Nanobody mutations against an SCO family protein

The surface in question combines helices, neighbouring loops and the N-terminal stretch of an SCO family protein from Pseudomonadota. A nanobody covers it with its three CDR loops and part of its framework. Every structure and outcome here is a computed prediction, not an experimental measurement.

Target: MMAEKAKEGNVHVQIHDEVLRDQDGREVRFKRDILDDRVVVMDFVYTTCTTVCPVLTALMKKLQDRLGERLGKDVFLVSVTVDPVHDTPSKLKAYASRHGAKAGWIWLTGEKHRVDKVLKGLGAYSADYTQHPAMVLVGDAGSGEWKRFYGFPSIDQIEKAVEALLAKRGQ

Starting nanobody: QVQLVESGGGLVQAGGSLRLSCAASGSIDSDAIMGWYRQAPGKQRELVAAIISPDDTLYADSVKGRFTLSRDNAKNTVYLQMNSLKPEDTAVYYCNVMLRRFYWGQGTQVTVSS

Folding the sequences together gives this model.
């Protein structure tokens, strides 16, 4: 009976289709190339964070392992930096590699004003990025259905949200 | 609210061992993420180990193979067994539980002398 456990909620987000860069330096449109036609699990990190980000990234890694062959097909993991000035594509790639990220886990940075606009639309922006609250978004841009978890959701909570969205896509 | 009480810190010679305990008040689900962080003087607090699910424990690279984190759900307690201690392990060690936000214990000092 945990009053403080991560709270799931249906949310409305605004998806700004800004041009960002992935961990390989490729230009990608945030909605058109990353979010459309798939279920995504999205978190928000910065590579110099020594407290919350290692744990969030480990949760995403465990989710990657549980998704197996579905990763990179119907379901993608997306990590967006909240510190795009420091987190260049190569720094994100090194961070992703150190944490065992595989294909289907996309890491995004870009010009600060573009990344900030994306973060604001998602409700993930903070003027001081070190004060950014922990959160995970699970959603389907095609249907407009998004769930937000504040804090540290369990893997089972995330998987349940993913499975619900996948089931709706099969209808 | 969750309150966390650490114990087991102290002074130990390099190569020695210590076992830290952290008892949590209240009811905490078995899948709540619990762990240990440490902070040396002048440095940022950093992750040492965390049980991220009942079957998965995350360790910092600097402690892998030397430290073991375990959990006793019946006692609402986590234990950090620290072996092959080095002077660079000297820090205040903080227990935490990760819910909507981090909840921290008061900290216990570990000092490893050469």
């Amino acid at each position: 009976m945990m009053a403080e456990k991560a709270k799931e909620g249906n949310v409305h987000v605004q998806i700004h289709d800004e041009v960002l860069r992935d961990q390989d330096g490729r230009e990608v449109r945030f909605k058109r190339d990353i979010l459309d036609d798939r279920v995504v699990v999205m978190d928000f990190v910065y590579t110099t964070c020594t407290t919350v980000c290692p744990v969030l990234t480990a949760l995403m890694k465990k989710l990657q392992d549980r998704l197996g062959e579905r990763l990179g097909k119907d379901v993608f993991l997306v990590s967006v930096t909240v510190d795009p000035v420091h987190d260049t594509p190569s720094k994100l790639k090194a961070y992703a590699s150190r944490h065992g990220a595989k294909a289907g886990w996309i890491w995004l940075t870009g010009e600060k004003h573009r990344v900030d606009k994306v973060l604001k639309g998602l409700g993930a922006y903070s003027a001081d990025y070190t004060q950014h609250p922990a959160m995970v978004l699970v959603g389907d841009a095609g249907s407009g259905e998004w769930k937000r978890f504040y804090g540290f959701p369990s893997i089972d909570q995330i998987e349940k949200a993913v499975e619900a969205l996948l089931a709706k896509r099969g209808q | 609210q969750v309150q966390l009480v650490e114990s087991g810190g102290g002074l130990v010679q390099a190569g020695g061992s210590l076992r830290l305990s952290c008892a949590a008040s209240g009811s905490i689900d078995s899948d709540a993420i619990m762990g240990w962080y440490r902070q040396a003087p002048g440095k940022q607090r950093e992750l040492v180990a965390a049980i991220i699910s009942p079957d998965d424990t995350l360790y910092a690279d600097s402690v892998k193979g030397r430290f073991t984190l375990s959990r006793d759900n019946a006692k609402n307690t986590v234990y950090l067994q620290m072996n092959s201690l080095k002077p660079e392990d000297t820090a205040v060690y903080y227990c935490n539980v990760m819910l909507r936000r981090f909840y921290w214990g008061q900290g216990t000092q570990v000092t490893v002398s050469s």

Numbering is sequential along each chain, without any antibody scheme. Residues belong to the binder unless marked as the target's. Each design is compared with the parent, the best sequence so far.

1. Problem: Is D56K/R100S favourable or unfavourable for binding? Solution: Unfavourable, in the prediction. In CDR2, D56 forms a salt bridge with target K62, which the like-charged K56 only grazes. In CDR3, S100 hydrogen-bonds to target E4 but loses the arginine's backbone bond there and its packing against target K7. Either change could be responsible.

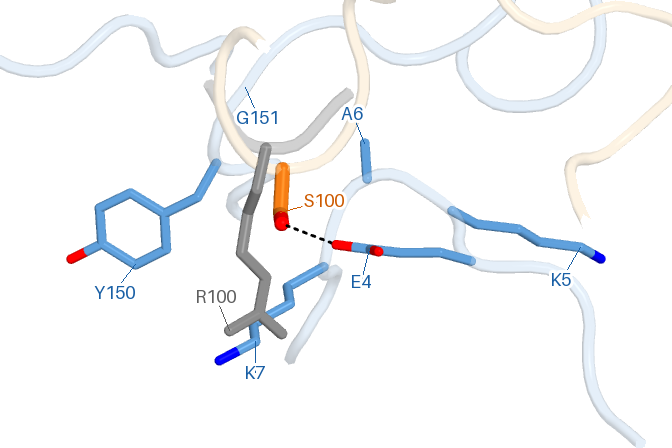
R100S near target E4, K7 and Y150, with the old side chain gray, the new one orange and target residues blue. Each close-up shows one of several predicted models, with close polar atoms joined by dashes; some don't hold up in repeat predictions, and the text doesn't count them.

2. Problem: How does D29E/S53K compare with the parent in affinity? Solution: It is predicted to fall short. In CDR1, E29 still touches target K5 but loses the salt bridge. In CDR2, K53 brings positive charge near target R66, a plausible source of repulsion, and the bridge from D55 to target K62 disappears.

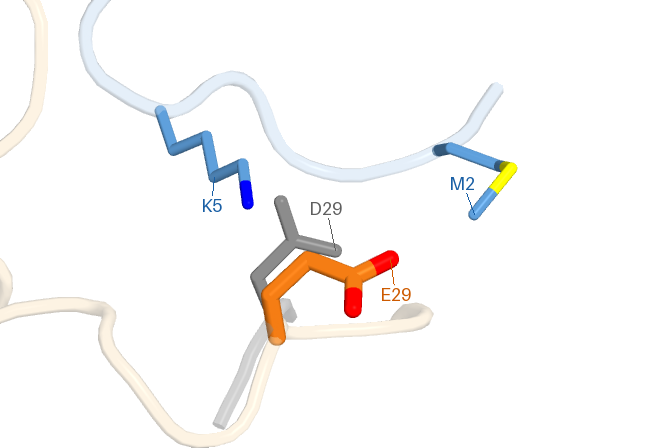
D29E beside target M2 and K5, with the old binder laid onto the new pose.

3. Problem: Does I28M/D55Y/Y103D hurt binding? Solution: Yes, the model says it does. None of the new residues, one in each CDR, keeps a lasting contact. Tyrosine cannot replace the salt bridge from D55 to target K62, and the backbone bonds from L99 and R100 to target F152 and E4 also go.

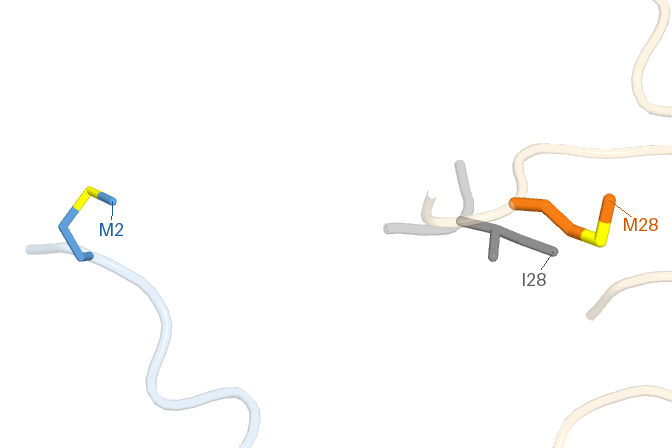
I28M near target M2.

4. Problem: Does P54E/F102M hurt or help binding? Solution: It is predicted to help, and becomes the parent. Position 54 in CDR2 makes no stable contact before or after. In CDR3, M102 keeps the phenylalanine's packing against target V52 and F152 but loses target T51. A flexible methionine may fit this hydrophobic patch better, though the contacts do not explain the gain.

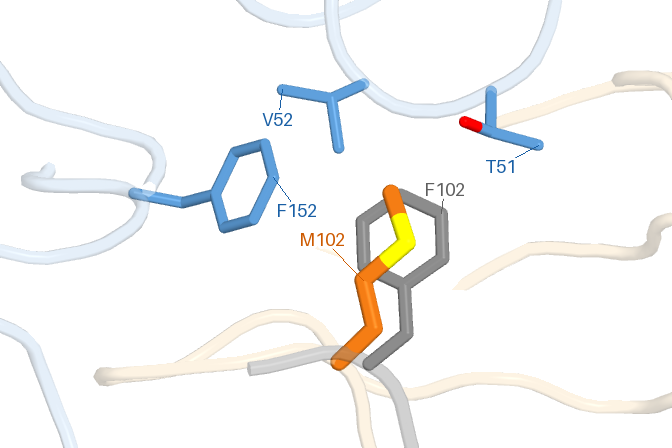
F102M against target T51, V52 and F152.

5. Problem: Does M98Y/M102Y hold the target more tightly? Solution: Seemingly not; its predicted grip loosens greatly. The two CDR3 methionines lie against target V55, V52 and F152. With tyrosines, the model cannot place the binder reliably. Rigid rings with polar hydroxyls may crowd this patch.

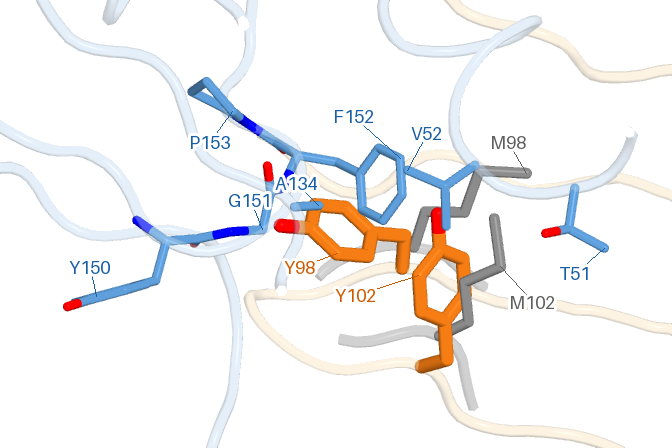
M98Y/M102Y near target V52 and F152, with the variant laid onto the earlier design's pose.

6. Problem: Is D56E/Y103V neutral for binding? Solution: Yes, as computed, and the parent stays. E56 keeps its negative charge but only skims target K62, while V103 gives up the tyrosine's contact with target A3. Neither contact seems decisive here.

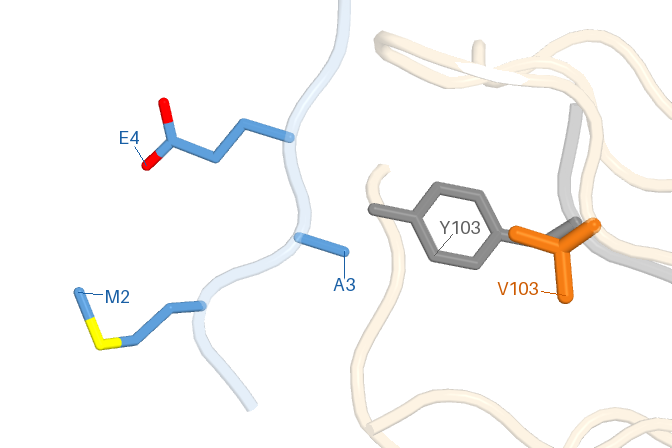
Y103V near target M2, A3 and E4.

7. Problem: Is D31I/S53T favourable or unfavourable? Solution: Neither; it looks neutral in the model and is not kept. Position 31 in CDR1 just brushes target S154, whether charged or hydrophobic. The extra methyl of T53 rests against target K62 without evident benefit.

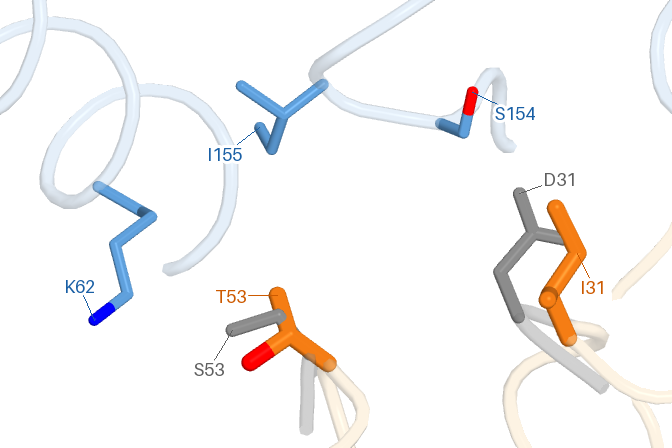
D31I/S53T beside target K62, S154 and I155.

8. Problem: How does D29Q/L58R compare with the parent? Solution: Its predicted affinity is lower. Uncharged Q29 cannot keep the salt bridge to target K5. In CDR2, R58 trades the leucine's packing against target P54 for a glancing touch on target A58. Arginine may be unwelcome on a helix that also carries lysines.

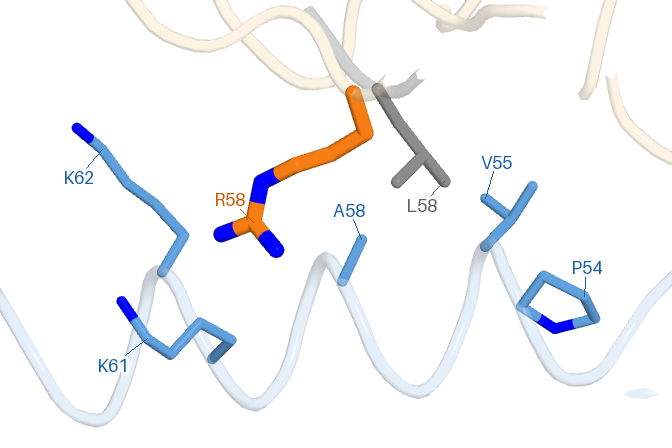
L58R near target P54, A58, K61 and K62.

9. Problem: Does I33F/R100L hurt binding? Solution: No, it is predicted to help, and becomes the parent. In CDR1, F33 keeps the isoleucine's contacts with target V55 and L59 and also reaches target F152 and S154. L100 preserves the backbone bond to target E4 and the packing against target Y150, while removing a positive charge near target K7. Fuller packing and less repulsion may both contribute.

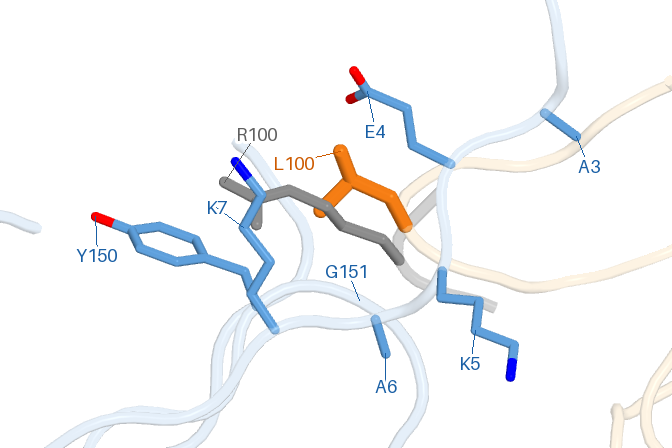
R100L beside target E4, K7 and Y150.

10. Problem: Does S53D/D56L/L100V hurt or help? Solution: Neither, by prediction, so the parent stays. D53 gains a salt bridge to target K62 just as L56 gives one up. The shorter V100 keeps the backbone bond to target E4 but loses target Y150. Gains and losses may cancel.

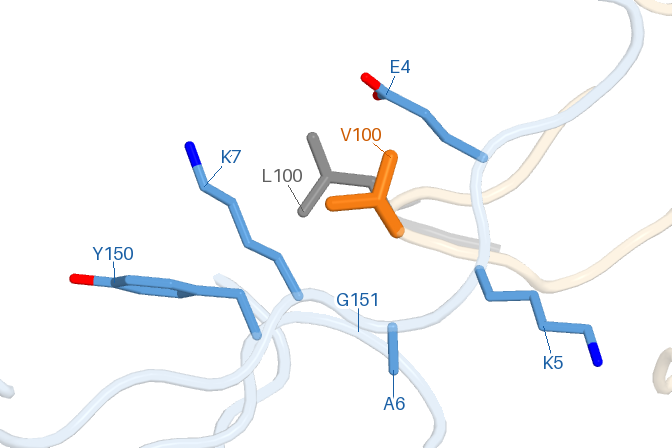
L100V near target E4 and Y150.

11. Problem: Does I52M/L100E/Y103W hold on more tightly? Solution: Seemingly not; its modelled grip stays similar, and it is set aside. In CDR2, M52 keeps target A58 and adds target L59. E100 bonds to the backbone of target G151 instead of target E4, and W103 loses the tyrosine's hold on target A3 and E4. The new contacts may offset the losses.

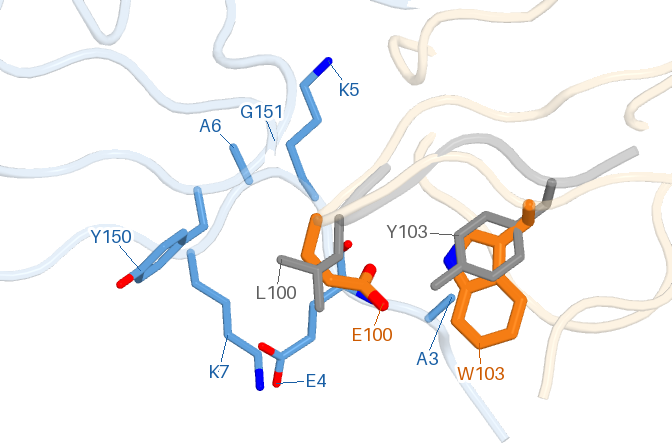
L100E/Y103W near target A3, E4 and G151.

12. Problem: Is L100M/Y103N a neutral change? Solution: No, it is predicted to be very detrimental. M100 loses target E4 and Y150, and N103 leaves target A3 and E4 to graze target M1. The binder shifts, breaking hydrogen bonds from framework Y37 to target T51 and from L99 to target F152. The damage thus extends well beyond the mutated sites.

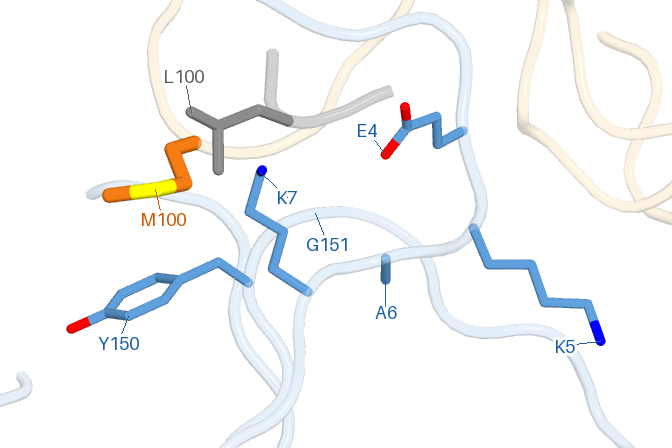
L100M near target E4, K7 and Y150.

13. Problem: Is F33I/L58D/M102R favourable or unfavourable? Solution: Strongly unfavourable, as modelled. No dependable complex emerges, so only the old contacts guide us. The mutations shrink the side chain against target L59 and F152, and put charges where L58 meets target A58 and M102 meets target V52 and F152. Burying charge against these nonpolar residues is probably costly.

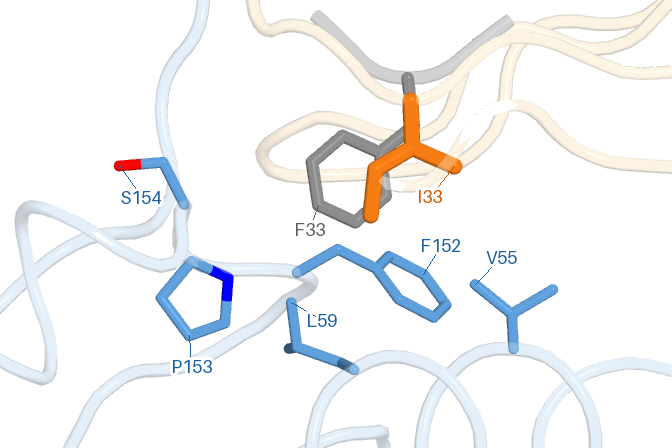
F33I near target V55, L59 and F152.

14. Problem: How does L58F/L99V compare with the parent? Solution: Its predicted affinity falls far short. F58 leaves target A58 and only skims target H99. In CDR3, V99 keeps the backbone bond to target F152 and touches target E4, but L100 loses its backbone bond and D56 its bridge to target K62. The ring or the branched valine may disturb how the loops sit.

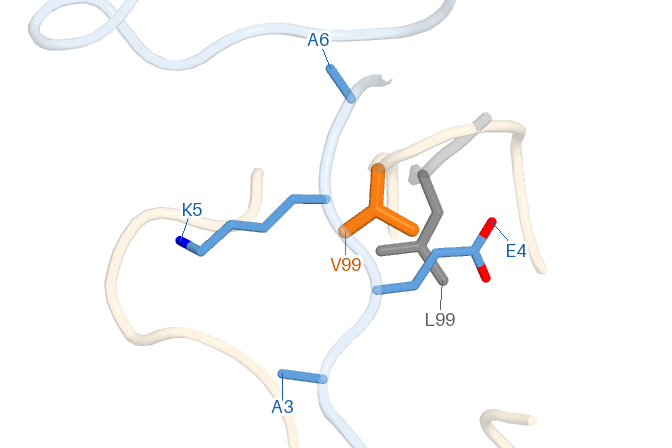
L99V beside target A3, E4 and K5.

15. Problem: Does I28S/D29S/S53D hurt binding? Solution: No, predicted binding improves, and this becomes the parent. S29 gives up the salt bridge to target K5, but S28 now touches that lysine. Where S53 only grazed target K62, D53 lies against target S154 and I155 and hydrogen-bonds to the latter's backbone. E54 gains a bridge to target K62. Acidic residues seem to suit this region, though no mutation can be credited alone.

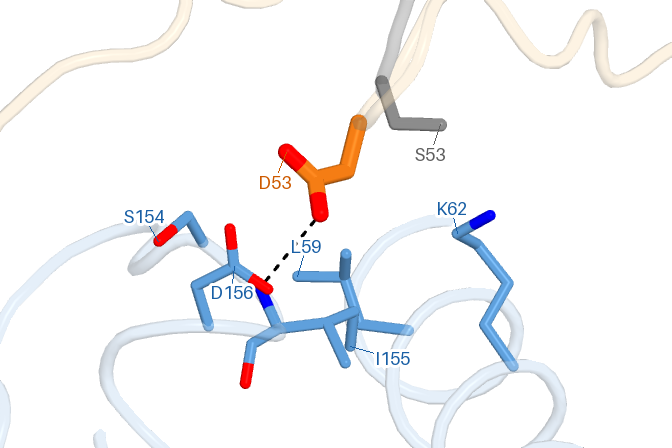
S53D beside target K62, S154 and I155.

16. Problem: Does D53K/L100F hurt or help? Solution: It hurts badly, in the prediction. K53 still touches target S154 but cannot accept the hydrogen bond from target I155, and it reverses the charge near target K62. F100 stays against target K7 and Y150 but loses the backbone bond to target E4.

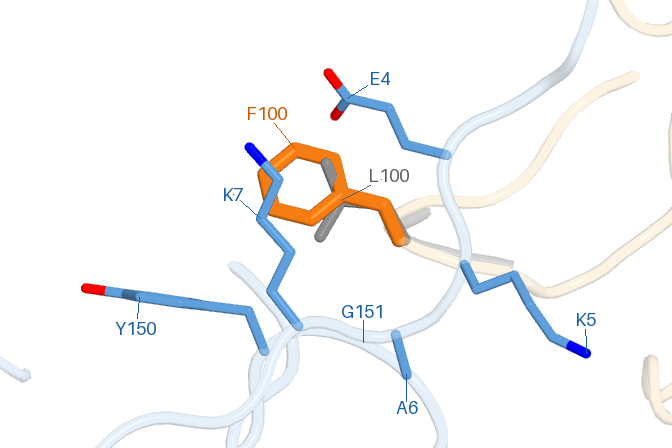
L100F near target E4, K7 and Y150.

17. Problem: Does F33I/L100F/R101V hold on more tightly? Solution: Seemingly not; its computed grip loosens. I33 touches target V55 and L59 but misses target F152, and V101 in CDR3 loses the arginine's faint contact with that same ring. F100 bonds to the backbones of target E4 and K5 this time, so poorer coverage of target F152 is a possible cause.

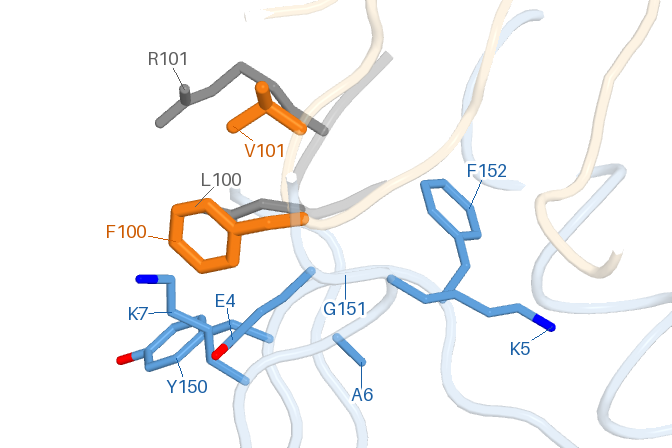
L100F/R101V near target E4, K5, Y150 and F152.

Design 15 is the best overall, carrying I28S/D29S/I33F/S53D/P54E/R100L/F102M. It is predicted to bind far better than the starting nanobody, with a confidently modelled interface.

Final nanobody: QVQLVESGGGLVQAGGSLRLSCAASGSSSSDAFMGWYRQAPGKQRELVAAIIDEDDTLYADSVKGRFTLSRDNAKNTVYLQMNSLKPEDTAVYYCNVMLLRMYWGQGTQVTVSS

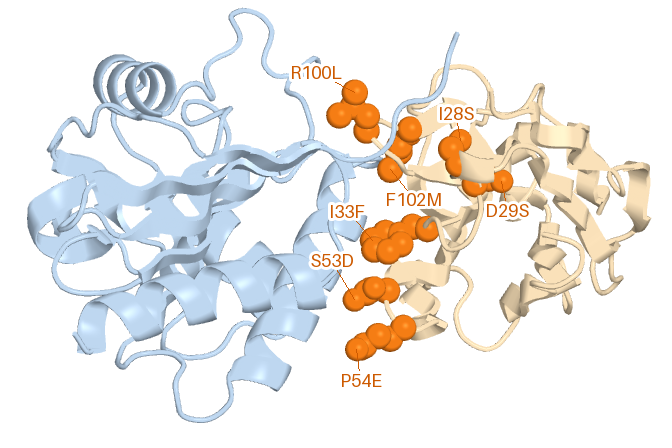
The whole final complex, with the target pale blue, the binder pale orange and side chains that differ from the start as orange spheres.

The predictions favour a hydrophobic core of F33, M98 and M102 over target V52, V55, L59 and F152, with L58 against target A58. Around it, hydrogen bonds join L99 and L100 to the backbones of target F152 and E4, and framework Y37, R45 and L47 to target T50 and T51. Leucine suits position 100, although valine and glutamate appear in neutral designs.

In CDR2, the predictions favour acids: D53 at the backbone of target I155, and E54 and D56 facing the basic patch of target K62 and R66. The salt bridge from position 29 to target K5 appears dispensable.

With the caution that every mutation is tested alongside others, the predictions argue against lysine at 53 or 56, replacing L58, returning F33 to isoleucine, methionine or phenylalanine at 100, and tyrosine or charge in the hydrophobic core.